Nanobody design against a transposase IS30-like HTH domain

A site rich in arginine and lysine poses a mixed chemical problem. The charged tips of these side chains need water or polar partners, while their long stems can lie against nonpolar groups. The site studied here, on the Transposase IS30-like HTH domain-containing protein from Bacillota, presented several such residues on helices, alongside a tyrosine, an alanine and a valine. All structures and changes in binding came from computation, not from measurement.

Target sequence: MRRYKYITFQDRRTLAAAYERGERAADIAERLGVTVATVYRELKRGESTDGSGNVILDRNQRPAYSPVIAQQTVQASFKRRGRTTAESNAGA

Starting nanobody: QVQLQESGGGLVQAGGSLRLSCAVSGITFSKADFYWYRQAPGKQRELVAIIFDNGRIFYADSAKGRFTISRDNTKNTVYLQMDNLKPEDTAVYYCNADLNLVEYWGQGTQVTVSS

Folding the sequences together gives this model.
């Protein structure tokens, strides 16, 4: 079992710019110093859907990538165990 | 305990086919993303294919048009159908799962393609 290396928000912005230019995932991986699998995982984290549930595509006809959505997805997984201190104290 | 157990490898003639299986237990199968990797002697391990929990699939260039990844939620099993096999496909093939930012690896199954 192995945990992922964290991608910084600046890395996500770099990925987004390269992806918008139409660069392939392998080339983006080399640019960031990560594996190609890491790039594909990141791209999935940054996907969004329209009101009908269809994946939103970019101008290159690939699933659009949002560094903000990807960051939120990762942050949500870290907050799964949290609860507010105020609620815990109120229950005391 | 999480287990990924590959099977279906073996010796096959060039041009032939094999189907690899990865039996998965100990995680919520439907929420995991699955990967096939391979490693040939003296080479670095490389990605072959991905299937995400939402059904999206990606193939490495070496696999496109010849390999098909799939998943069966009723059997908690991931497959790699390999057609038109070539000697350069000879490698140990590994199943990998990603769930909640944690990776799990199988032990690998050998595929040998003779000319």
């Amino acid at each position: 079992m192995r945990r992922y290396k964290y991608i910084t928000f600046q890395d996500r912005r770099t990925l987004a710019a390269a992806y918008e230019r139409g660069e392939r995932a392998a080339d983006i991986a080399e640019r960031l110093g990560v594996t190609v699998a890491t790039v594909y995982r990141e791209l999935k984290r940054g996907e969004s859907t329209d009101g009908s549930g269809n994946v939103i595509l970019d101008r290159n006809q690939r699933p659009a990538y949002s560094p903000v959505i990807a960051q939120q997805t990762v942050q949500a997984s870290f907050k799964r165990r949290g609860r507010t201190t105020a609620e815990s104290n109120a229950g005391a | 305990q999480v287990q990924l157990q590959e099977s279906g490898g073996g010796l096959v003639q060039a041009g032939g086919s094999l189907r690899l299986s990865c039996a998965v237990s100990g995680i919520t199968f439907s929420k995991a993303d699955f990967y096939w990797y391979r490693q040939a002697p003296g080479k670095q391990r490389e990605l072959v294919a991905i299937i995400f929990d939402n059904g999206r699939i990606f193939y490495a260039d070496s696999a496109k048009g010849r390999f098909t990844i799939s998943r069966d939620n009723t059997k908690n099993t991931v497959y790699l159908q390999m057609d038109n096999l070539k000697p350069e496909d000879t490698a140990v093939y590994y199943c990998n799962a990603d769930l909640n930012l944690v990776e799990y690896w199988g032990q690998g199954t050998q595929v040998t393609v003779s000319s």

Residues were numbered sequentially along each chain, without an antibody scheme. In the starting model, binder Leu47, Ile50, Phe52 and Phe58 gathered around target Tyr40, while binder Tyr35, Asn96, Asp98 and Glu103 engaged target Arg41. Binder Asp33 and Asp53 paired with target Lys44. Each trial was built on and compared with the reference, the best design up to that point.

Trial 1 combined Val102Ile and Glu103Lys in CDR3, and predicted binding was far weaker. Val102 had no lasting contact, but Glu103 had formed salt bridges with target Arg2 and Arg41 and rested against Tyr4. The variant could not be placed reliably. Charge repulsion was a plausible cause, although the swaps were not separated.

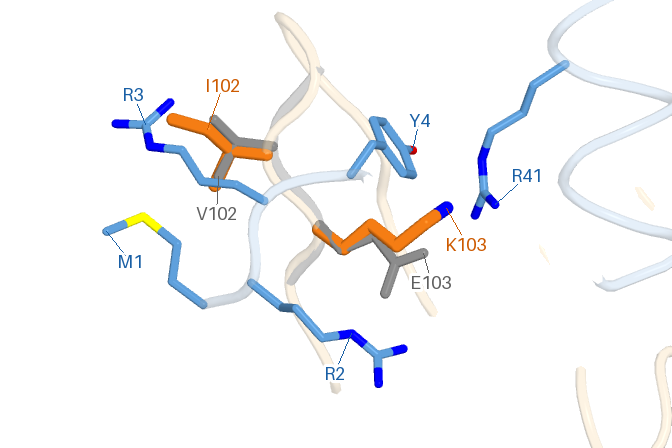
Val102Ile and Glu103Lys overlaid on the earlier pose near target Arg2, Tyr4 and Arg41, with old side chains gray, new ones orange and target residues blue. These views use one predicted model apiece and draw its polar contacts as dashes; the text goes by what most predictions agree on, which may be fewer bonds.

Trial 2, Arg56Asn in CDR2, came out far behind in the prediction. Arg56 had paired with target Glu47 and touched Pro63. Asparagine is shorter and uncharged, but with no dependable model of the complex, the size of the loss remained unexplained.

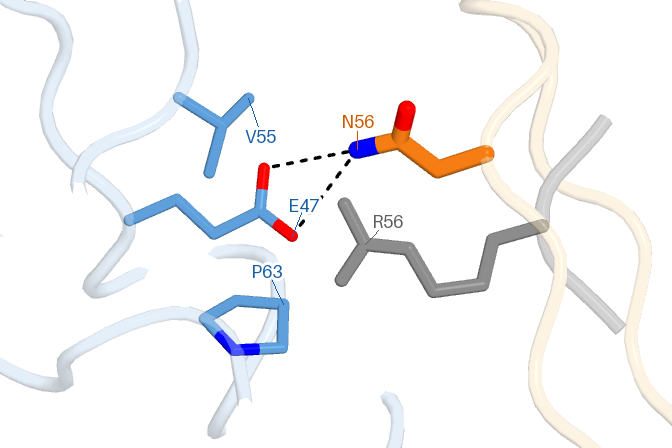
Arg56Asn with target Glu47, Val55 and Pro63.

Trial 3, Leu101Met in CDR3, left predicted binding about the same. Leucine had lain against target Val74 and Ser77, whereas methionine met Val74 and Arg45. This looked like an even exchange of packing, and the swap was not kept.

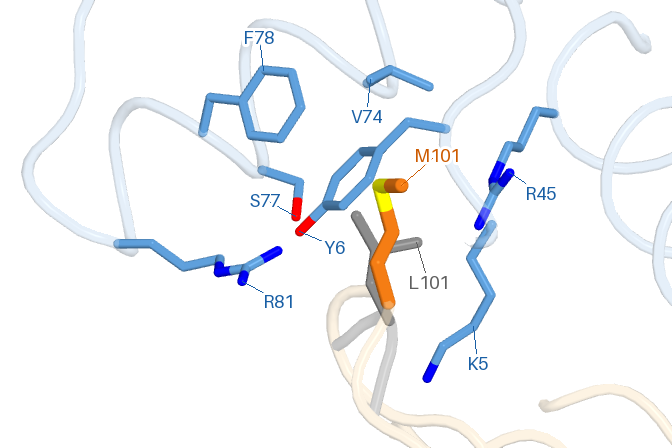
Leu101Met with target Arg45, Val74 and Ser77.

In trial 4, Asp33Trp in CDR1 came out level with the reference and was set aside. The salt bridge to target Lys44 gave way to packing along Arg41, Lys44 and Arg45, and binder Asn100 gained a hydrogen bond to target Arg80. However, binder Tyr35, Asp98 and Glu103 lost their polar links to target Arg41, which may have cancelled the gains.

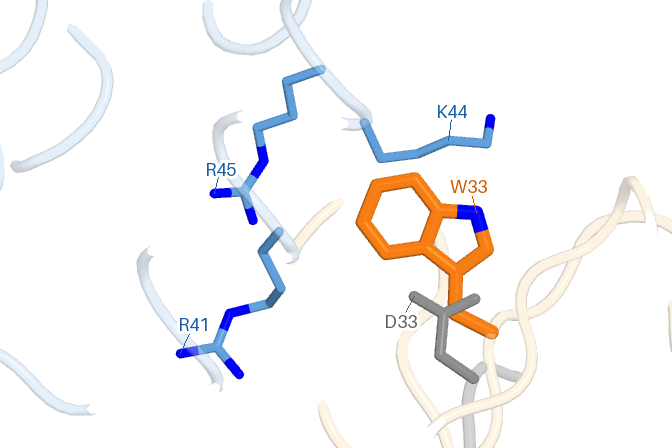
Asp33Trp with target Arg41, Lys44 and Arg45.

Trial 5, Tyr35Lys in CDR1, was predicted to destabilize the complex greatly. Tyrosine had covered target Ala37 and Arg41 and hydrogen-bonded to the latter. No reliable arrangement emerged with lysine, probably because it removed the ring and brought a positive charge toward the arginine.

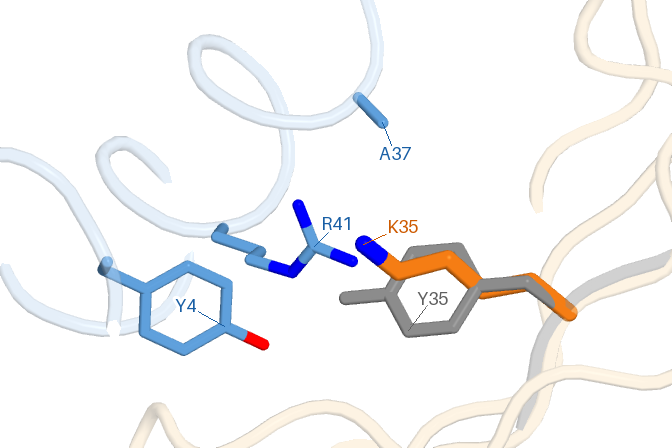
Tyr35Lys overlaid on the earlier pose near target Ala37 and Arg41.

Trial 6 paired Tyr35Trp in CDR1 with Phe52Glu in CDR2, and the modelled interface deteriorated sharply, leaving the binding geometry uncertain. Tryptophan may have been too bulky beside target Ala37 and Arg41, or glutamate may have failed to replace the ring that had lain on target Tyr40 and Lys44.

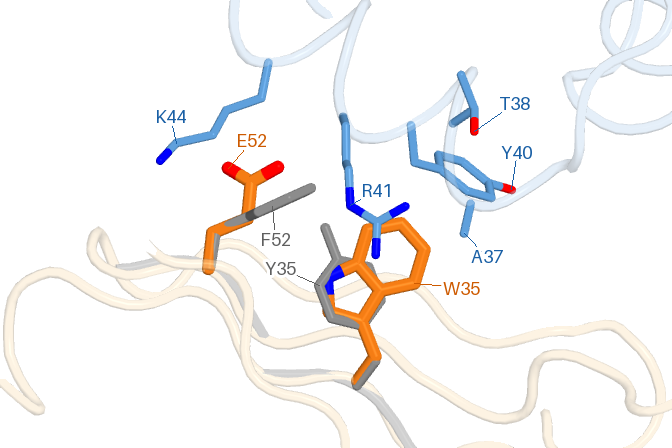
Tyr35Trp and Phe52Glu overlaid on the earlier pose near target Ala37, Tyr40, Arg41 and Lys44.

Trial 7 made the CDR2 swaps Arg56His and Phe58Val, with little change in predicted binding. Histidine gave up the contacts with target Glu47 and Pro63, valine still reached target Tyr40, and binder Val102 newly touched target Arg81. The Glu47 salt bridge thus seemed dispensable in this combination. The starting design remained the reference.

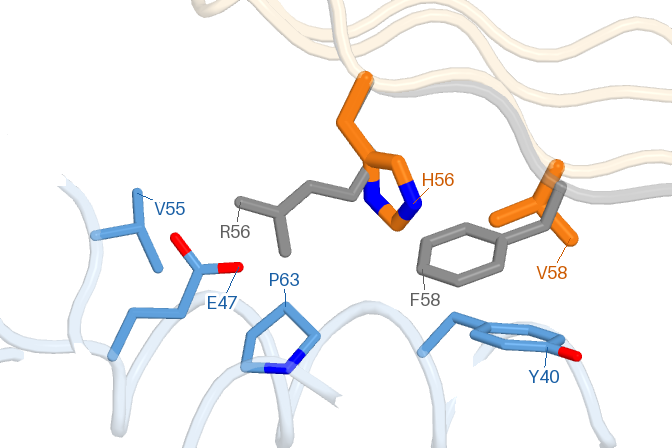
Arg56His and Phe58Val with target Tyr40, Glu47 and Pro63.

Trial 8 combined Tyr35Phe in CDR1 with Leu101Gln in CDR3, and predicted binding was stronger. Phenylalanine kept the packing against target Ala37 and Arg41 without the hydroxyl's hydrogen bond. Glutamine left target Val74, stayed against Ser77, and both touched and hydrogen-bonded to Arg45, while binder Val102 met target Arg81. An amide can accept a hydrogen bond from arginine where leucine cannot, which may have helped, though either swap could have contributed. Both entered the reference.

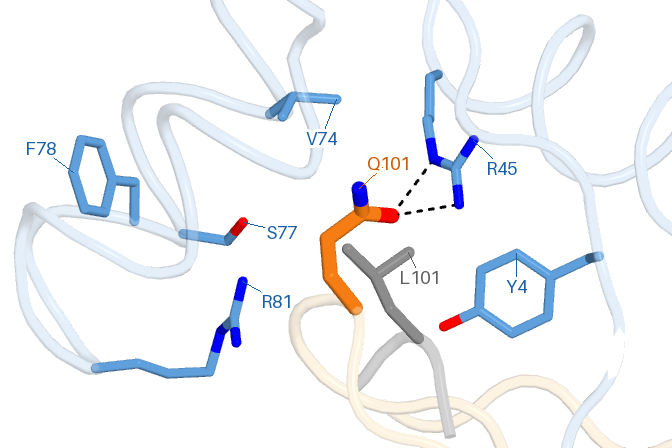
Leu101Gln with target Arg45, Val74, Ser77 and Arg81.

In trial 9, Ile50Thr and Phe58Ile in CDR2 fell far behind in the prediction, with no trustworthy placement. Both original side chains had pressed against target Tyr40. Shrinking them together, and making one polar, probably stripped too much nonpolar cover from that ring.

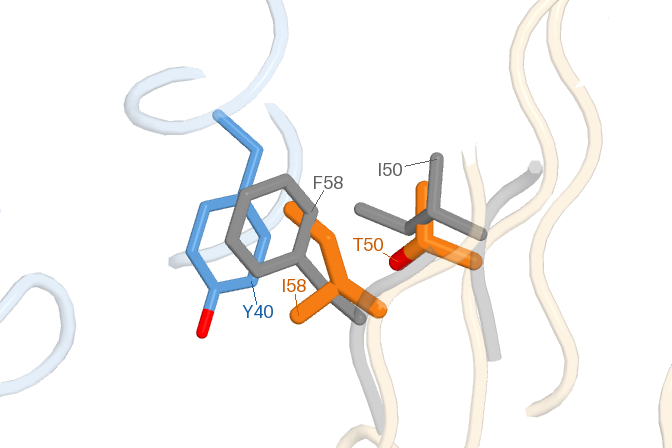
Ile50Thr and Phe58Ile with target Tyr40.

Trial 10, Arg56Tyr, made predicted binding much weaker and gave no well-defined complex. Tyrosine could not reproduce the salt bridge to target Glu47. Since trial 7 had tolerated that loss, the shape of the bulky ring may also have mattered.

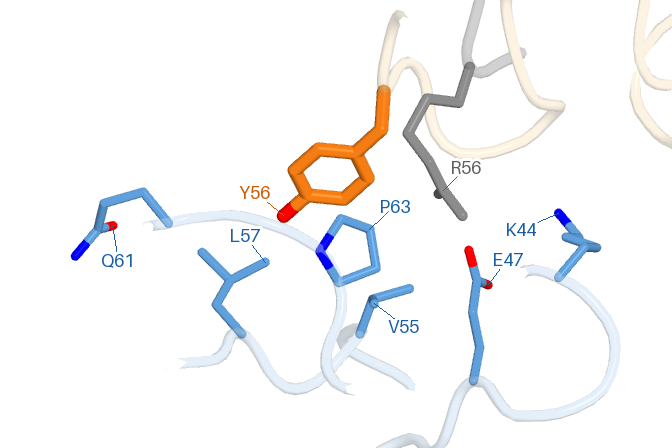
Arg56Tyr with target Glu47, Val55 and Pro63.

Trial 11 joined Arg56Asn to the reversal Gln101Leu, and the modelled interface deteriorated. Asparagine only grazed target Glu47 and Val55, and leucine lay against target Arg45 and Ser77 without the hydrogen bond. Binder Leu47 shifted from target Ala37 to Tyr40, and binder Val102 left target Arg81. Each swap removed a polar interaction, so neither could be blamed alone.

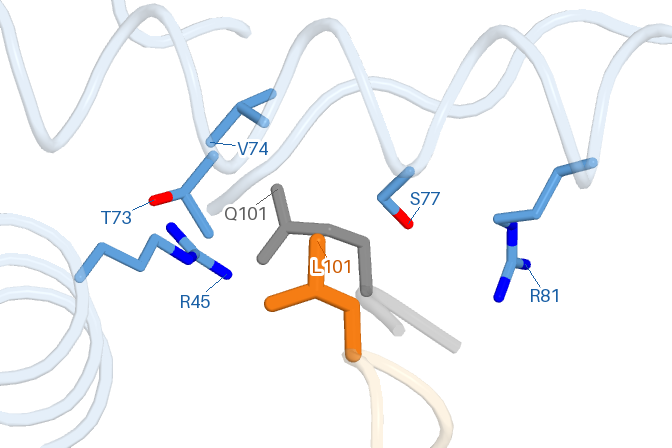
Gln101Leu with target Arg45, Ser77 and Arg81.

Trial 12, Glu103Gln in CDR3, was roughly neutral in the prediction and was not retained. A hydrogen bond to target Arg41 replaced the salt bridge, suggesting that this position could serve the arginine without a negative charge.

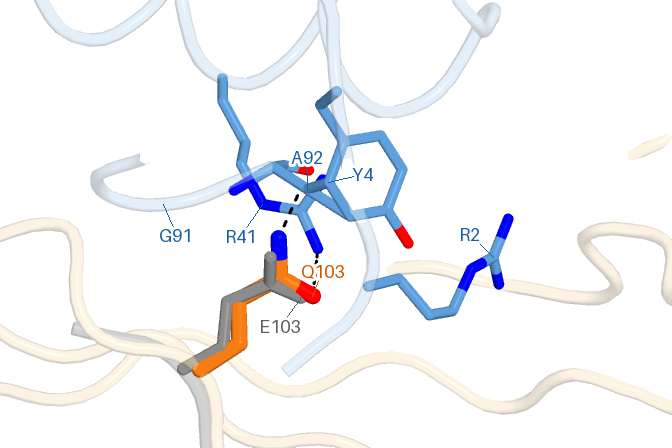
Glu103Gln with target Arg2, Tyr4 and Arg41.

In trial 13, Val102Pro with Glu103Asn was predicted to destabilize the complex severely. The reference had used these positions to touch target Arg81 and pair with Arg41, and the variant had no reliable bound position. Proline may have distorted the CDR3 backbone, or asparagine may have been too short to reach the arginine.

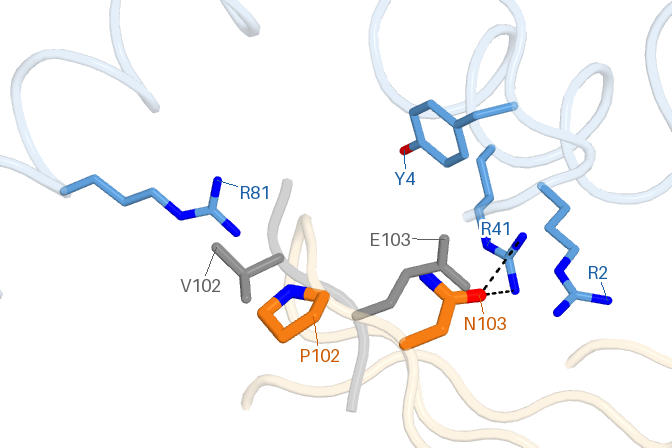
Val102Pro and Glu103Asn with target Arg41 and Arg81.

Trial 14 repeated Asp33Trp, which came out far ahead in the prediction and joined the reference. The salt bridge to target Lys44 was replaced by packing against Arg41 and Lys44, whose long, cationic side chains suit a broad aromatic face. Unlike in trial 4, no contacts were lost elsewhere. The background now held Phe35 and Gln101, and one or both apparently let the indole fit without disturbing the other partners of target Arg41.

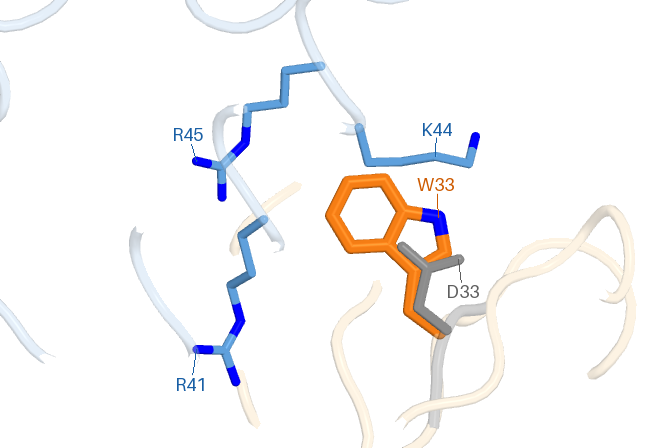
Asp33Trp with target Arg41, Lys44 and Arg45.

Trial 15 combined Asn100Asp and Glu103Gln in CDR3, and the modelled interface improved. Asn100 had hydrogen-bonded to target Arg80 and made backbone hydrogen bonds with Ser77 and Arg81. Aspartate formed a salt bridge with Arg80, touched and hydrogen-bonded to Ser77, and kept the Arg81 link. Gln103 traded its salt bridge for a hydrogen bond and packing with target Arg41, and binder Tyr37 reached target Ala37. Glu103Gln alone had been neutral, which pointed toward the aspartate, although that comparison predated Trp33. Both swaps were carried forward.

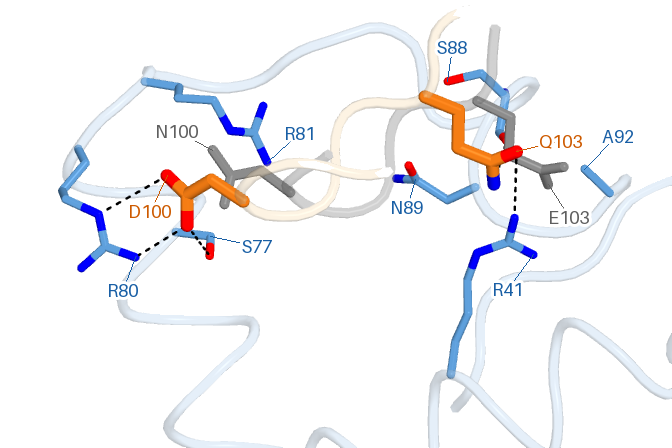
Asn100Asp and Glu103Gln with target Arg41, Ser77, Arg80 and Arg81.

With Asp53Trp in CDR2, trial 16 gave far weaker predicted binding and no credible bound arrangement. Asp53 had supplied the remaining salt bridge to target Lys44. With binder Trp33 and Phe52 already against that lysine, another ring may have crowded it while leaving its charge unpaired.

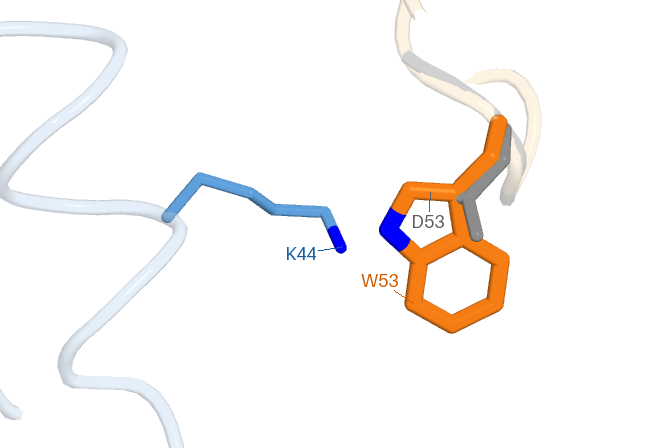
Asp53Trp overlaid on the earlier pose near target Lys44.

Trial 17, Arg56Asp with Asp100Ala, finished far behind in the prediction. Asp56 sat close to the like charge of target Glu47 and paired with target Lys44, which lost binder Asp53 and gained a hydrogen bond from binder Asn54. Ala100 merely brushed target Ser77, giving up the links to Arg80 and Arg81. Repulsion in one loop and lost polar contacts in the other could both have contributed.

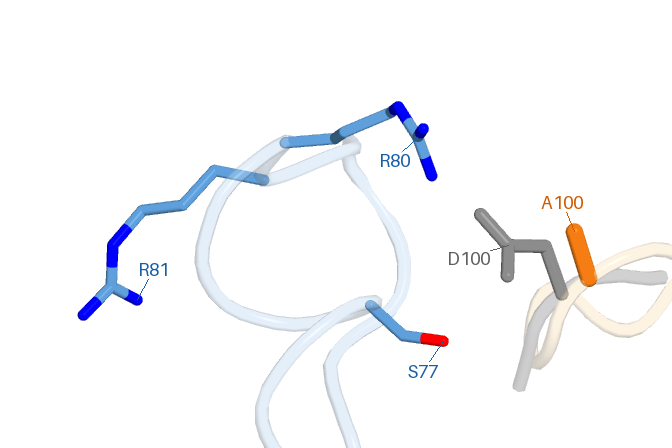
Asp100Ala with target Ser77, Arg80 and Arg81.

In trial 18, Ile50Phe and Asp100Asn weakened predicted binding. Phe50 still met target Tyr40, but binder Phe52 lost that contact, and framework residues Leu47 and Asp61 parted from target Val36 and Arg24, respectively. Asn100 held only a hydrogen bond to target Arg80. The larger ring may have displaced its neighbours, an effect not separable from the lost charge.

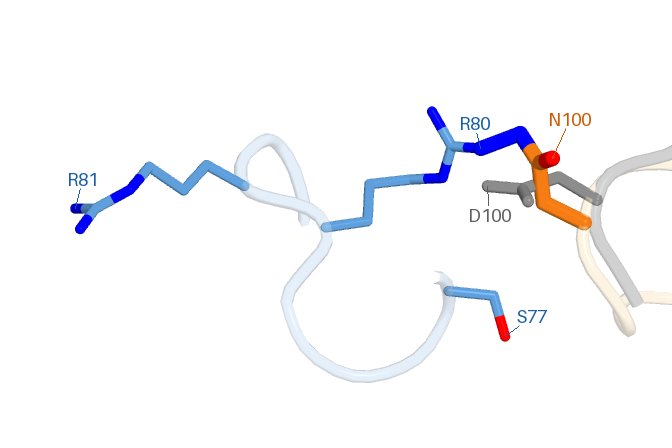
Asp100Asn with target Ser77, Arg80 and Arg81.

Trial 19 paired Phe34Leu in CDR1 with Phe52Trp in CDR2, and predicted binding was essentially unchanged. Neither residue at position 34 held a steady contact with the target, and tryptophan lay against target Tyr40 and Lys44 as phenylalanine had. The swaps were not kept.

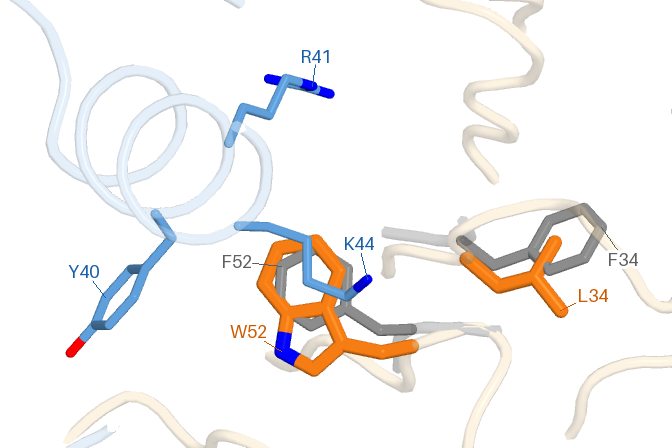
Phe34Leu and Phe52Trp with target Tyr40, Arg41 and Lys44.

The best design was the one from trial 15, carrying Asp33Trp, Tyr35Phe, Asn100Asp, Leu101Gln and Glu103Gln. Its predicted binding was far stronger than that of the start, and its interface was modelled with confidence.

Final sequence: QVQLQESGGGLVQAGGSLRLSCAVSGITFSKAWFFWYRQAPGKQRELVAIIFDNGRIFYADSAKGRFTISRDNTKNTVYLQMDNLKPEDTAVYYCNADLDQVQYWGQGTQVTVSS

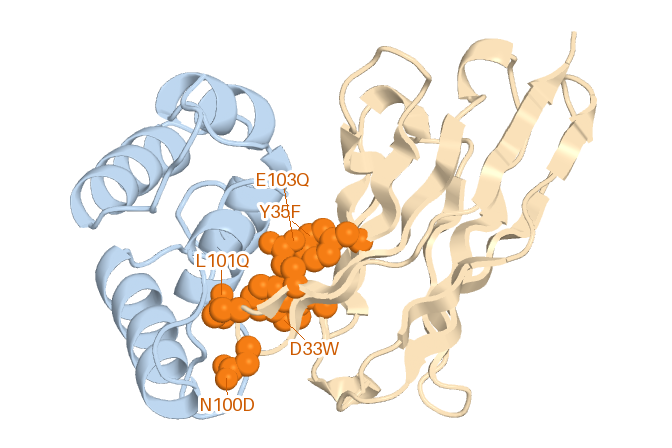
The final complex, with the target pale blue, the binder pale orange and side chains that differ from the start as orange spheres.

Overall, the predictions favored aromatic packing along the target's basic side chains, together with polar partners for their tips. Target Arg41 lay against binder Trp33 and Phe35 while bonding to Tyr37, Asn96, Asp98 and Gln103. Target Lys44 took rings at binder positions 33 and 52 and an acid at 53, and target Tyr40 took nonpolar side chains at 47, 50, 52 and 58. In CDR3, the favored combination placed an acid at 100 for target Arg80, an amide at 101 for Arg45 and valine at 102 for Arg81, with glutamine or glutamate acceptable at 103. Arginine was the safest choice at binder position 56, facing target Glu47.

The predictions disfavored designs with lysine at binder positions 35 or 103, tryptophan at 53, or asparagine, tyrosine or aspartate at 56. Shrinking positions 50 and 58 together also fared poorly, as did proline at 102 with asparagine at 103. Several of these judgments rested on paired swaps, and context mattered: tryptophan at 33 strengthened predicted binding only after positions 35 and 101 had changed.